# Designing a minibinder against the UPF0311 protein FraQA3DRAFT_2514

The target is FraQA3DRAFT_2514, a protein of the UPF0311 family. Its binding site combines strand residues with a helical segment and nearby loops.

Target sequence: MTAVSAGAVSPTQAVSPTEAVSPTEAERVPWPGFERASTMEHLALEFVMEVRLRFTRVQTIPTMPTGAGRGAVYVDGGEFEGPRLRGRAVPNSGGDYSLFRPDGVLAFDARYLLEVDDGTLIMLYNRGYLWGRQPETMQRLRGWAFAGGPPVDHAEYYLRAFPTFEVAAGRHDWLMRHVFVGVGERRPDGNVIRYYALL

Starting binder, 86 residues: SDFGGVTLEELLSVLYVIAGHPPEQYSPAQAAAAERLKNDPDFRNRVIAIIDKGSDEEIRELMKAVKYKGTEEQFRSNRKFNLEML

The target's strands contribute Thr56, Arg57, Val58, Thr60 and Phe100, its helical segment includes Arg142 and Phe146, and its loops supply Ala147, Pro150 and Asp189. The starting binder meets this surface mainly through helix 5, with further contacts from helix 1 and the loop after it.

All structures and outcomes here are computed, so they are plausible predictions that no measurement has confirmed. Each variant is built on the baseline, the best design so far, and compared with it.

## Ala19His

The predicted consequence of Ala19His for complex formation is a loss. In the baseline, Ala19 of helix 1 rests its methyl group against the target's Ala147. With histidine, the binder cannot be placed reliably on the target, perhaps because a polar ring fits poorly beside this loop.

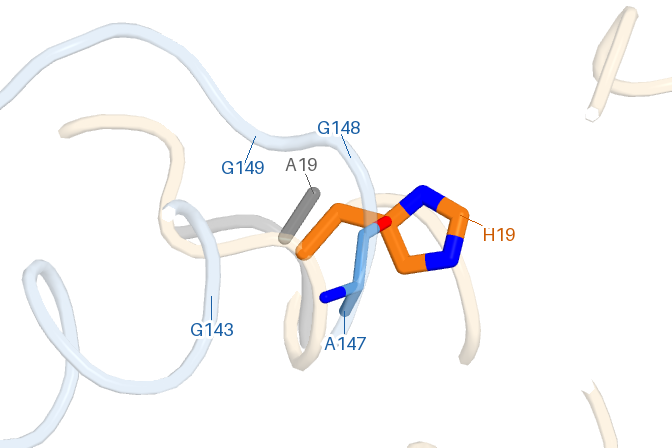
Ala19His, with the old side chain in gray, the new one in orange, and the target's Gly143, Ala147, Gly148 and Gly149 in blue. Dashes in these pictures mark polar contacts in a single prediction; the text goes by what most predictions agree on, which may be fewer bonds.

## Ala19Asn

Against the baseline, Ala19Asn is predicted to make a poorer binder. The contact with the target's Ala147 again gives way to an uncertain arrangement. Asparagine and histidine are both larger and more polar than alanine, so either size or polarity could be responsible. Alanine stays.

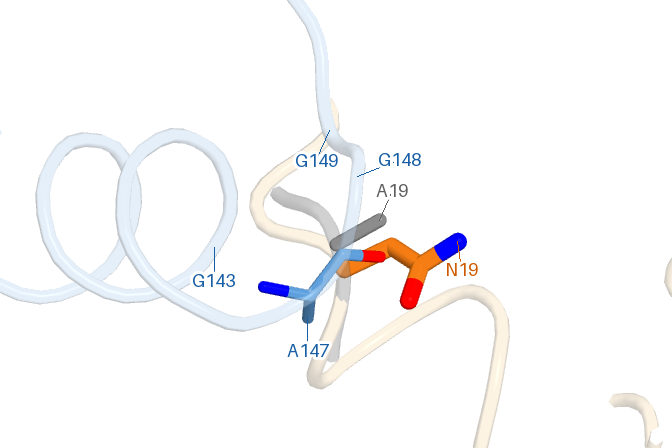
Ala19Asn beside the target's Gly143, Ala147, Gly148 and Gly149.

## Phe81Glu

Introducing Phe81Glu is expected to lower binding. Phe81, on binder helix 5, nestles among the target's Val58, Thr60, Phe100, Arg142 and Phe146, bridging the strands and the helical segment. The glutamate variant has no well-defined binding mode. A carboxylate is costly to strip of water and is probably a poor substitute for a ring in this largely nonpolar setting.

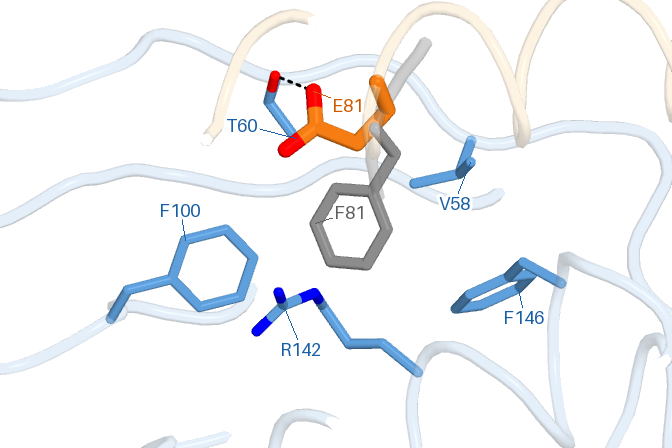
Phe81Glu among the target's Val58, Thr60, Phe100, Arg142 and Phe146.

## Tyr68Glu

With Tyr68Glu, the binder likely ranks below the baseline in predicted binding. Tyr68 lies in a binder loop and only grazes the target's Asp189, while the glutamate variant yields no dependable complex. Repulsion from that aspartate is one possible cause, and loss of the aromatic ring is another.

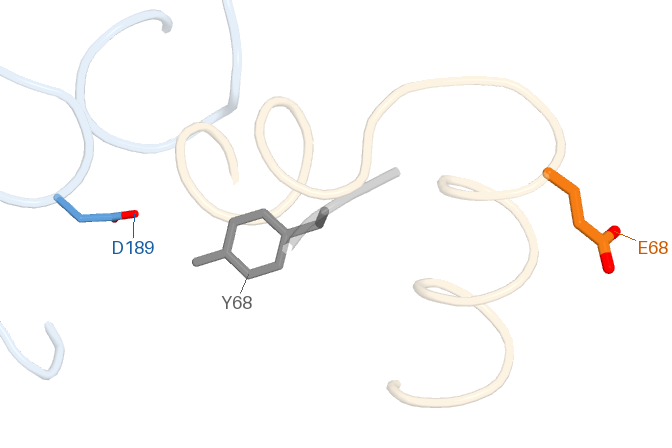
Tyr68Glu laid onto the baseline's pose, with the target's Asp189.

## His21Arg

His21Arg seems to diminish modelled affinity. His21, in the loop after binder helix 1, lies against the target's Pro150, a common kind of ring-to-ring contact. With arginine, the binder's position becomes uncertain. A long, flexible, charged side chain may suit this spot less well than a compact one.

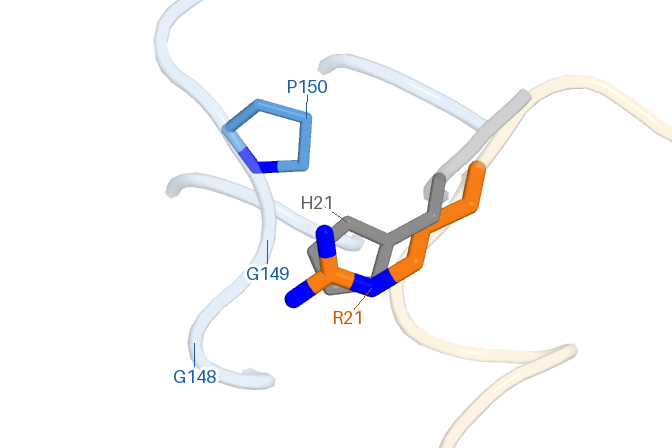
His21Arg near the target's Gly148, Gly149 and Pro150.

## Glu57Arg

For complex formation, Glu57Arg makes essentially no predicted difference. Neither side chain at this helix 4 position keeps in contact with the target, which may be why the charge reversal is tolerated. Elsewhere, the backbone of binder Met85 gains a hydrogen bond to target Arg142, and binder Phe81 loses contact with target Thr60. The change is not kept.

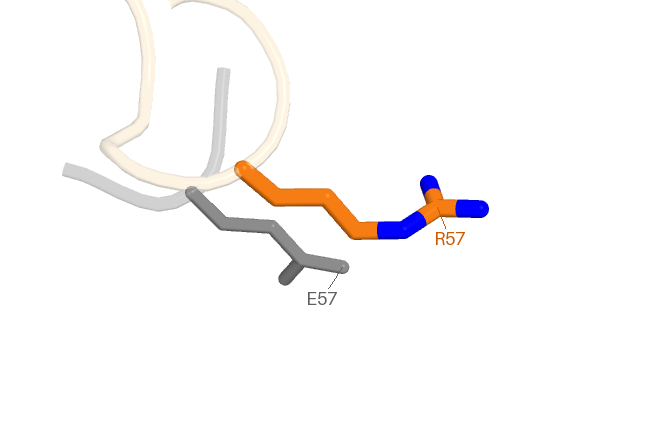
Glu57Arg, with no target residue close enough to be drawn.

## Ser77Asn

Compared with the baseline, Ser77Asn is predicted to leave a weaker binder. Ser77, on helix 5, brushes the target's Arg57 and Val58. The asparagine variant cannot be docked with confidence, possibly because there is too little room for an amide against this strand.

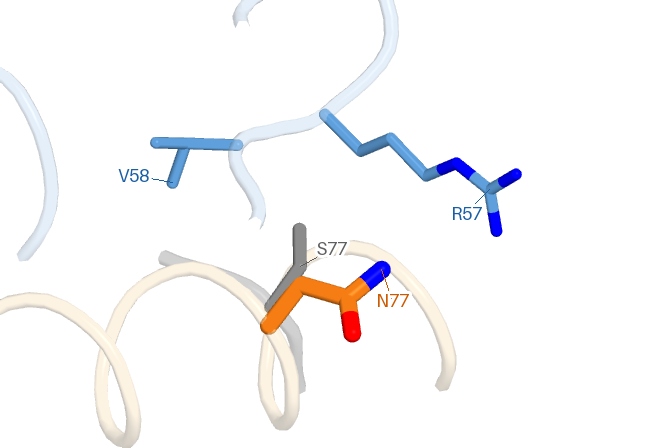
Ser77Asn opposite the target's Arg57 and Val58.

## Asn78Gln

Introducing Asn78Gln is expected to leave binding intact. From binder helix 5, both amides lean on the target's Phe146 and hydrogen-bond to its Asp189. The extra methylene appears to be accommodated without adding anything, and the starting design remains the baseline.

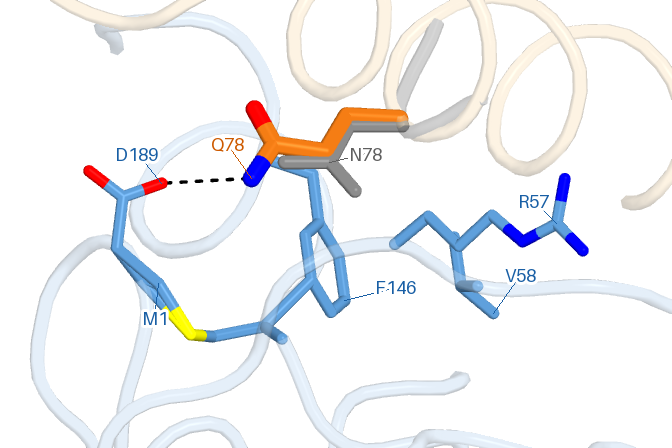
Asn78Gln with target residues including Arg57, Val58, Phe146 and Asp189.

## Tyr68Trp

With Tyr68Trp, the binder is predicted to rank above the baseline. Where tyrosine only skims the target's Asp189, tryptophan settles against its Phe146 and Gly148. The broader ring plausibly lets this binder loop cover surface that tyrosine misses.

Nearby, binder Gln74 gains contact with target Phe146, and binder Arg79 trades its hydrogen bond to that residue's backbone for bonds to the backbone of target Gly143 and Gly148. Binder Ala19 loses its contact with target Ala147, and binder Asn78 its bond to target Asp189. Trp68 is carried forward.

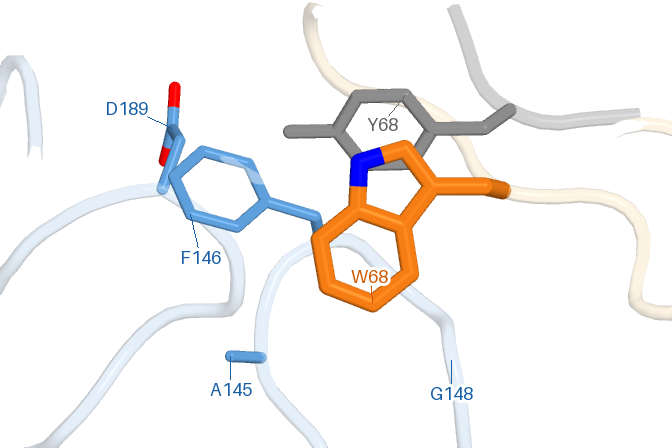
Tyr68Trp with the target's Ala145, Phe146, Gly148 and Asp189.

## Ser77Gly

Ser77Gly seems to leave computed affinity intact. In the current baseline, Ser77 presses on the target's Val58 and hydrogen-bonds to its backbone, whereas glycine hardly reaches it. Together with Ser77Asn, this suggests that small size matters more here than the hydroxyl. Serine is retained.

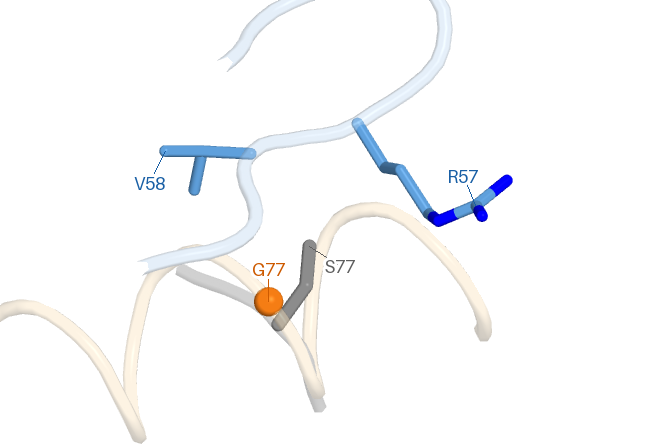
Ser77Gly opposite the target's Arg57 and Val58.

## Lys69Arg

The computed effect of Lys69Arg on complex formation is a loss. Lys69, in the binder loop, lightly touches the target's Phe146, while arginine makes no lasting contact. Binder Trp68 shifts from target Gly148 to Ala147, and binder Gln74 and Ser77 lose their packing on target Phe146 and Val58, respectively. New hydrogen bonds from binder Asn78 to the target's Phe146 backbone and Asp189 apparently do not compensate.

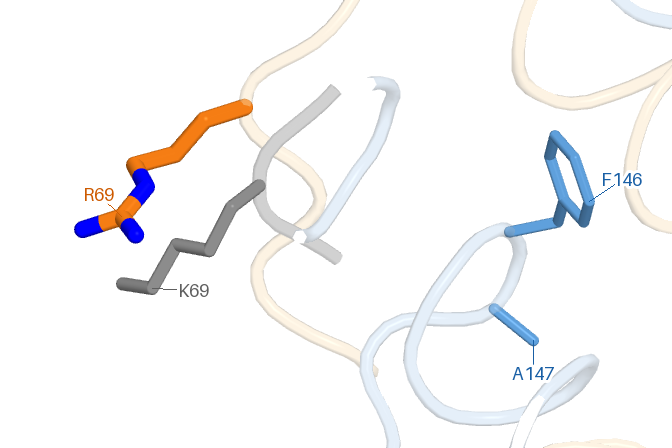
Lys69Arg near the target's Phe146 and Ala147.

## Lys64Glu

Against the baseline, Lys64Glu is predicted to make a better binder. Neither residue at this helix 4 position engages the target steadily, so direct contacts do not explain the gain.

Elsewhere, binder Trp68 moves from target Gly148 to Ala147, and binder Asn78 gains a hydrogen bond to the target's Phe146 backbone. Binder Arg79 gains packing on target Ala147 but loses its bond to the target's Gly143 backbone, and binder Gln74 leaves target Phe146. Glu64 joins the baseline.

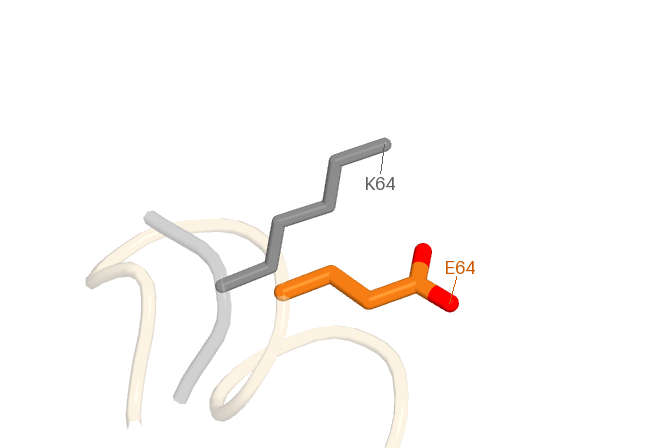
Lys64Glu, with no target residue near enough to appear.

## His21Met

Introducing His21Met is expected to lower binding sharply. The binder loop's histidine sits against the target's Pro150, but with methionine no trustworthy arrangement emerges. Methionine is uncharged, so charge alone cannot account for both this result and that of His21Arg. Their shared length and flexibility are a likelier explanation.

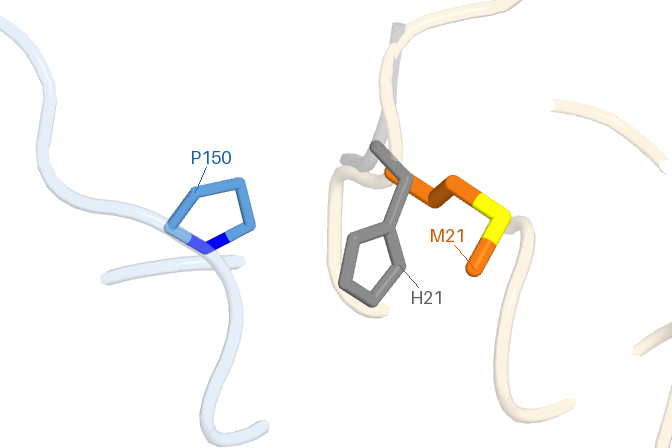
His21Met laid onto the baseline's pose, with the target's Pro150.

## Arg79Met

With Arg79Met, the binder likely ranks above the baseline in modelled binding. Both side chains reach from helix 5 to the target's Ala147. Methionine offers that methyl group a nonpolar partner without bringing a charge to the interface, which may explain the gain. Binder Gln74 also gains a hydrogen bond to target Asp189, while binder Asn82 loses its bond to the target's Arg142 backbone. Met79 is carried forward.

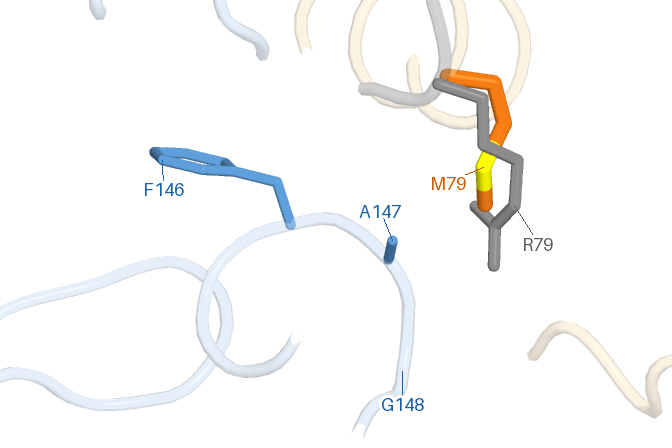
Arg79Met beside the target's Phe146, Ala147 and Gly148.

## Ile18Met

Ile18Met appears to diminish predicted affinity. Either residue at this helix 1 position makes only glancing contact with the target's Gly143 and Ala147. Binder Asn82 regains its bond to the target's Arg142 backbone, but binder Ala19 and Glu73 lose their packing on target Ala147 and Arg57, and binder Gln74 loses its bond to target Asp189. The branched isoleucine may help hold the binding face in shape.

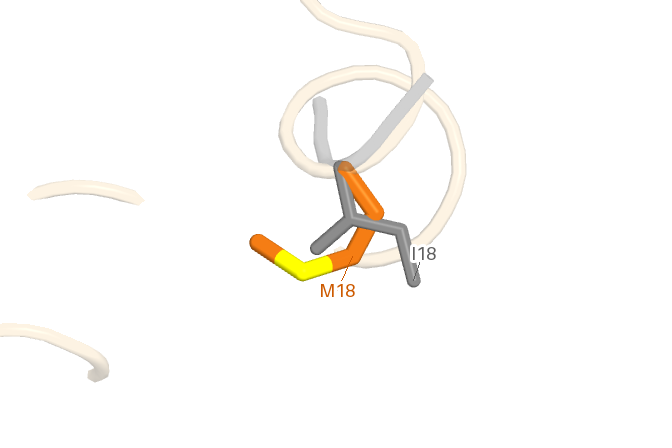
Ile18Met, with no target residue within drawing distance.

## His21Asn

The predicted consequence of His21Asn for complex formation is no real difference. Asparagine preserves the binder loop's contact with the target's Pro150, although binder Ser77 loses its hydrogen bond to the target's Val58 backbone. A ring thus seems unnecessary: compact polar residues serve here, where the longer arginine and methionine do not. The baseline keeps histidine.

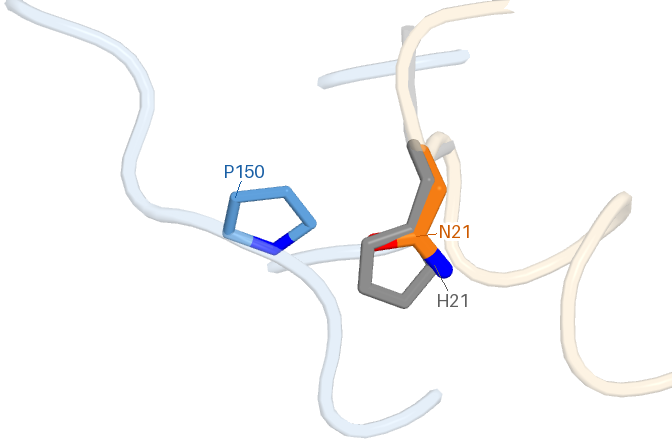
His21Asn next to the target's Pro150.

## Asn82Val

Relative to the baseline, Asn82Val is predicted to give a stronger binder. Asn82, on helix 5, lies against the target's Arg142 but in this baseline no longer hydrogen-bonds to its backbone. Valine keeps the packing, and binder Leu86 gains contact with target Gln139. A nonpolar side chain plausibly suits the arginine's hydrocarbon stem better than an amide that has lost its partner. Val82 is kept.

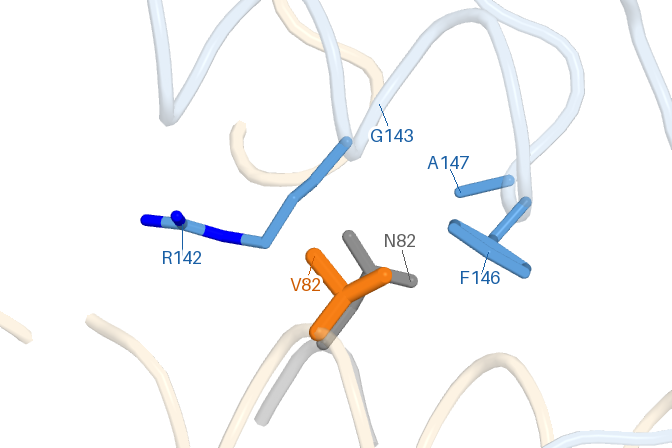
Asn82Val with the target's Arg142, Gly143, Phe146 and Ala147.

## Phe81Trp

Introducing Phe81Trp is expected to lower binding. From helix 5, tryptophan meets the same target residues as phenylalanine: Val58, Thr60, Phe100, Arg142 and Phe146. The contacts alone do not explain the loss, but with Phe81Glu it suggests that this pocket selects for shape as well as nonpolar character.

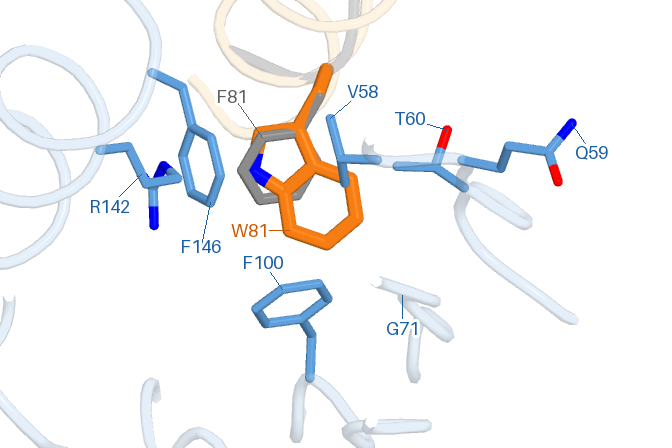
Phe81Trp among target residues including Val58, Thr60, Phe100, Arg142 and Phe146.

## The final design

The best design combines Lys64Glu, Tyr68Trp, Arg79Met and Asn82Val, and is predicted to bind far better than the starting design, with a confidently modelled interface.

Final sequence: SDFGGVTLEELLSVLYVIAGHPPEQYSPAQAAAAERLKNDPDFRNRVIAIIDKGSDEEIRELMEAVKWKGTEEQFRSNMKFVLEML

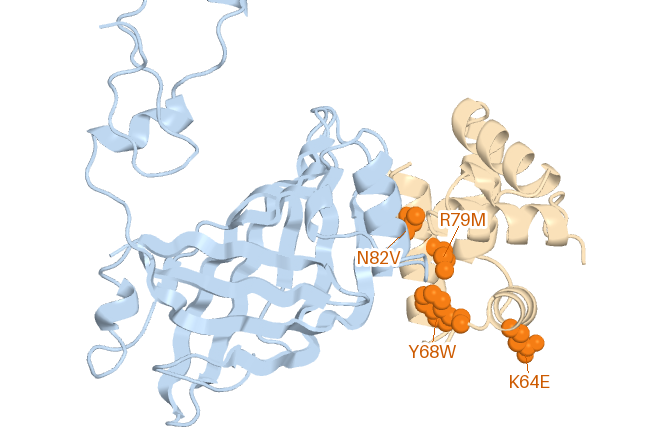
The whole final complex, with the target in pale blue, the binder in pale orange, and side chains that differ from the start as orange spheres.

## What this target wants from a binder

The predictions favor an interface carried by binder helix 5, with phenylalanine at position 81, in preference to glutamate or tryptophan, between the target's strands and helical segment. Around it they favor nonpolar side chains: binder Met79 on target Ala147 and binder Val82 on target Arg142. Binder Met85 adds packing on target Phe100 and Arg142.

Polar contacts border this patch. Binder Glu73 forms a salt bridge with target Arg57, while binder Gln74 and Glu84 hydrogen-bond to target Asp189 and Thr60, though no variant tests these positions. Either asparagine or glutamine serves at binder position 78, against target Phe146.

Outside helix 5, the predictions favor the binder's Trp68 against the target's Ala147 loop and, for reasons that remain unclear, its Glu64. They also favor keeping certain binder side chains compact: alanine at 19, histidine or asparagine at 21, and serine or glycine at 77. They argue against larger polar residues at 19 and 77, long flexible ones at 21, glutamate at 68, and even the conservative-looking changes Ile18Met and Lys69Arg.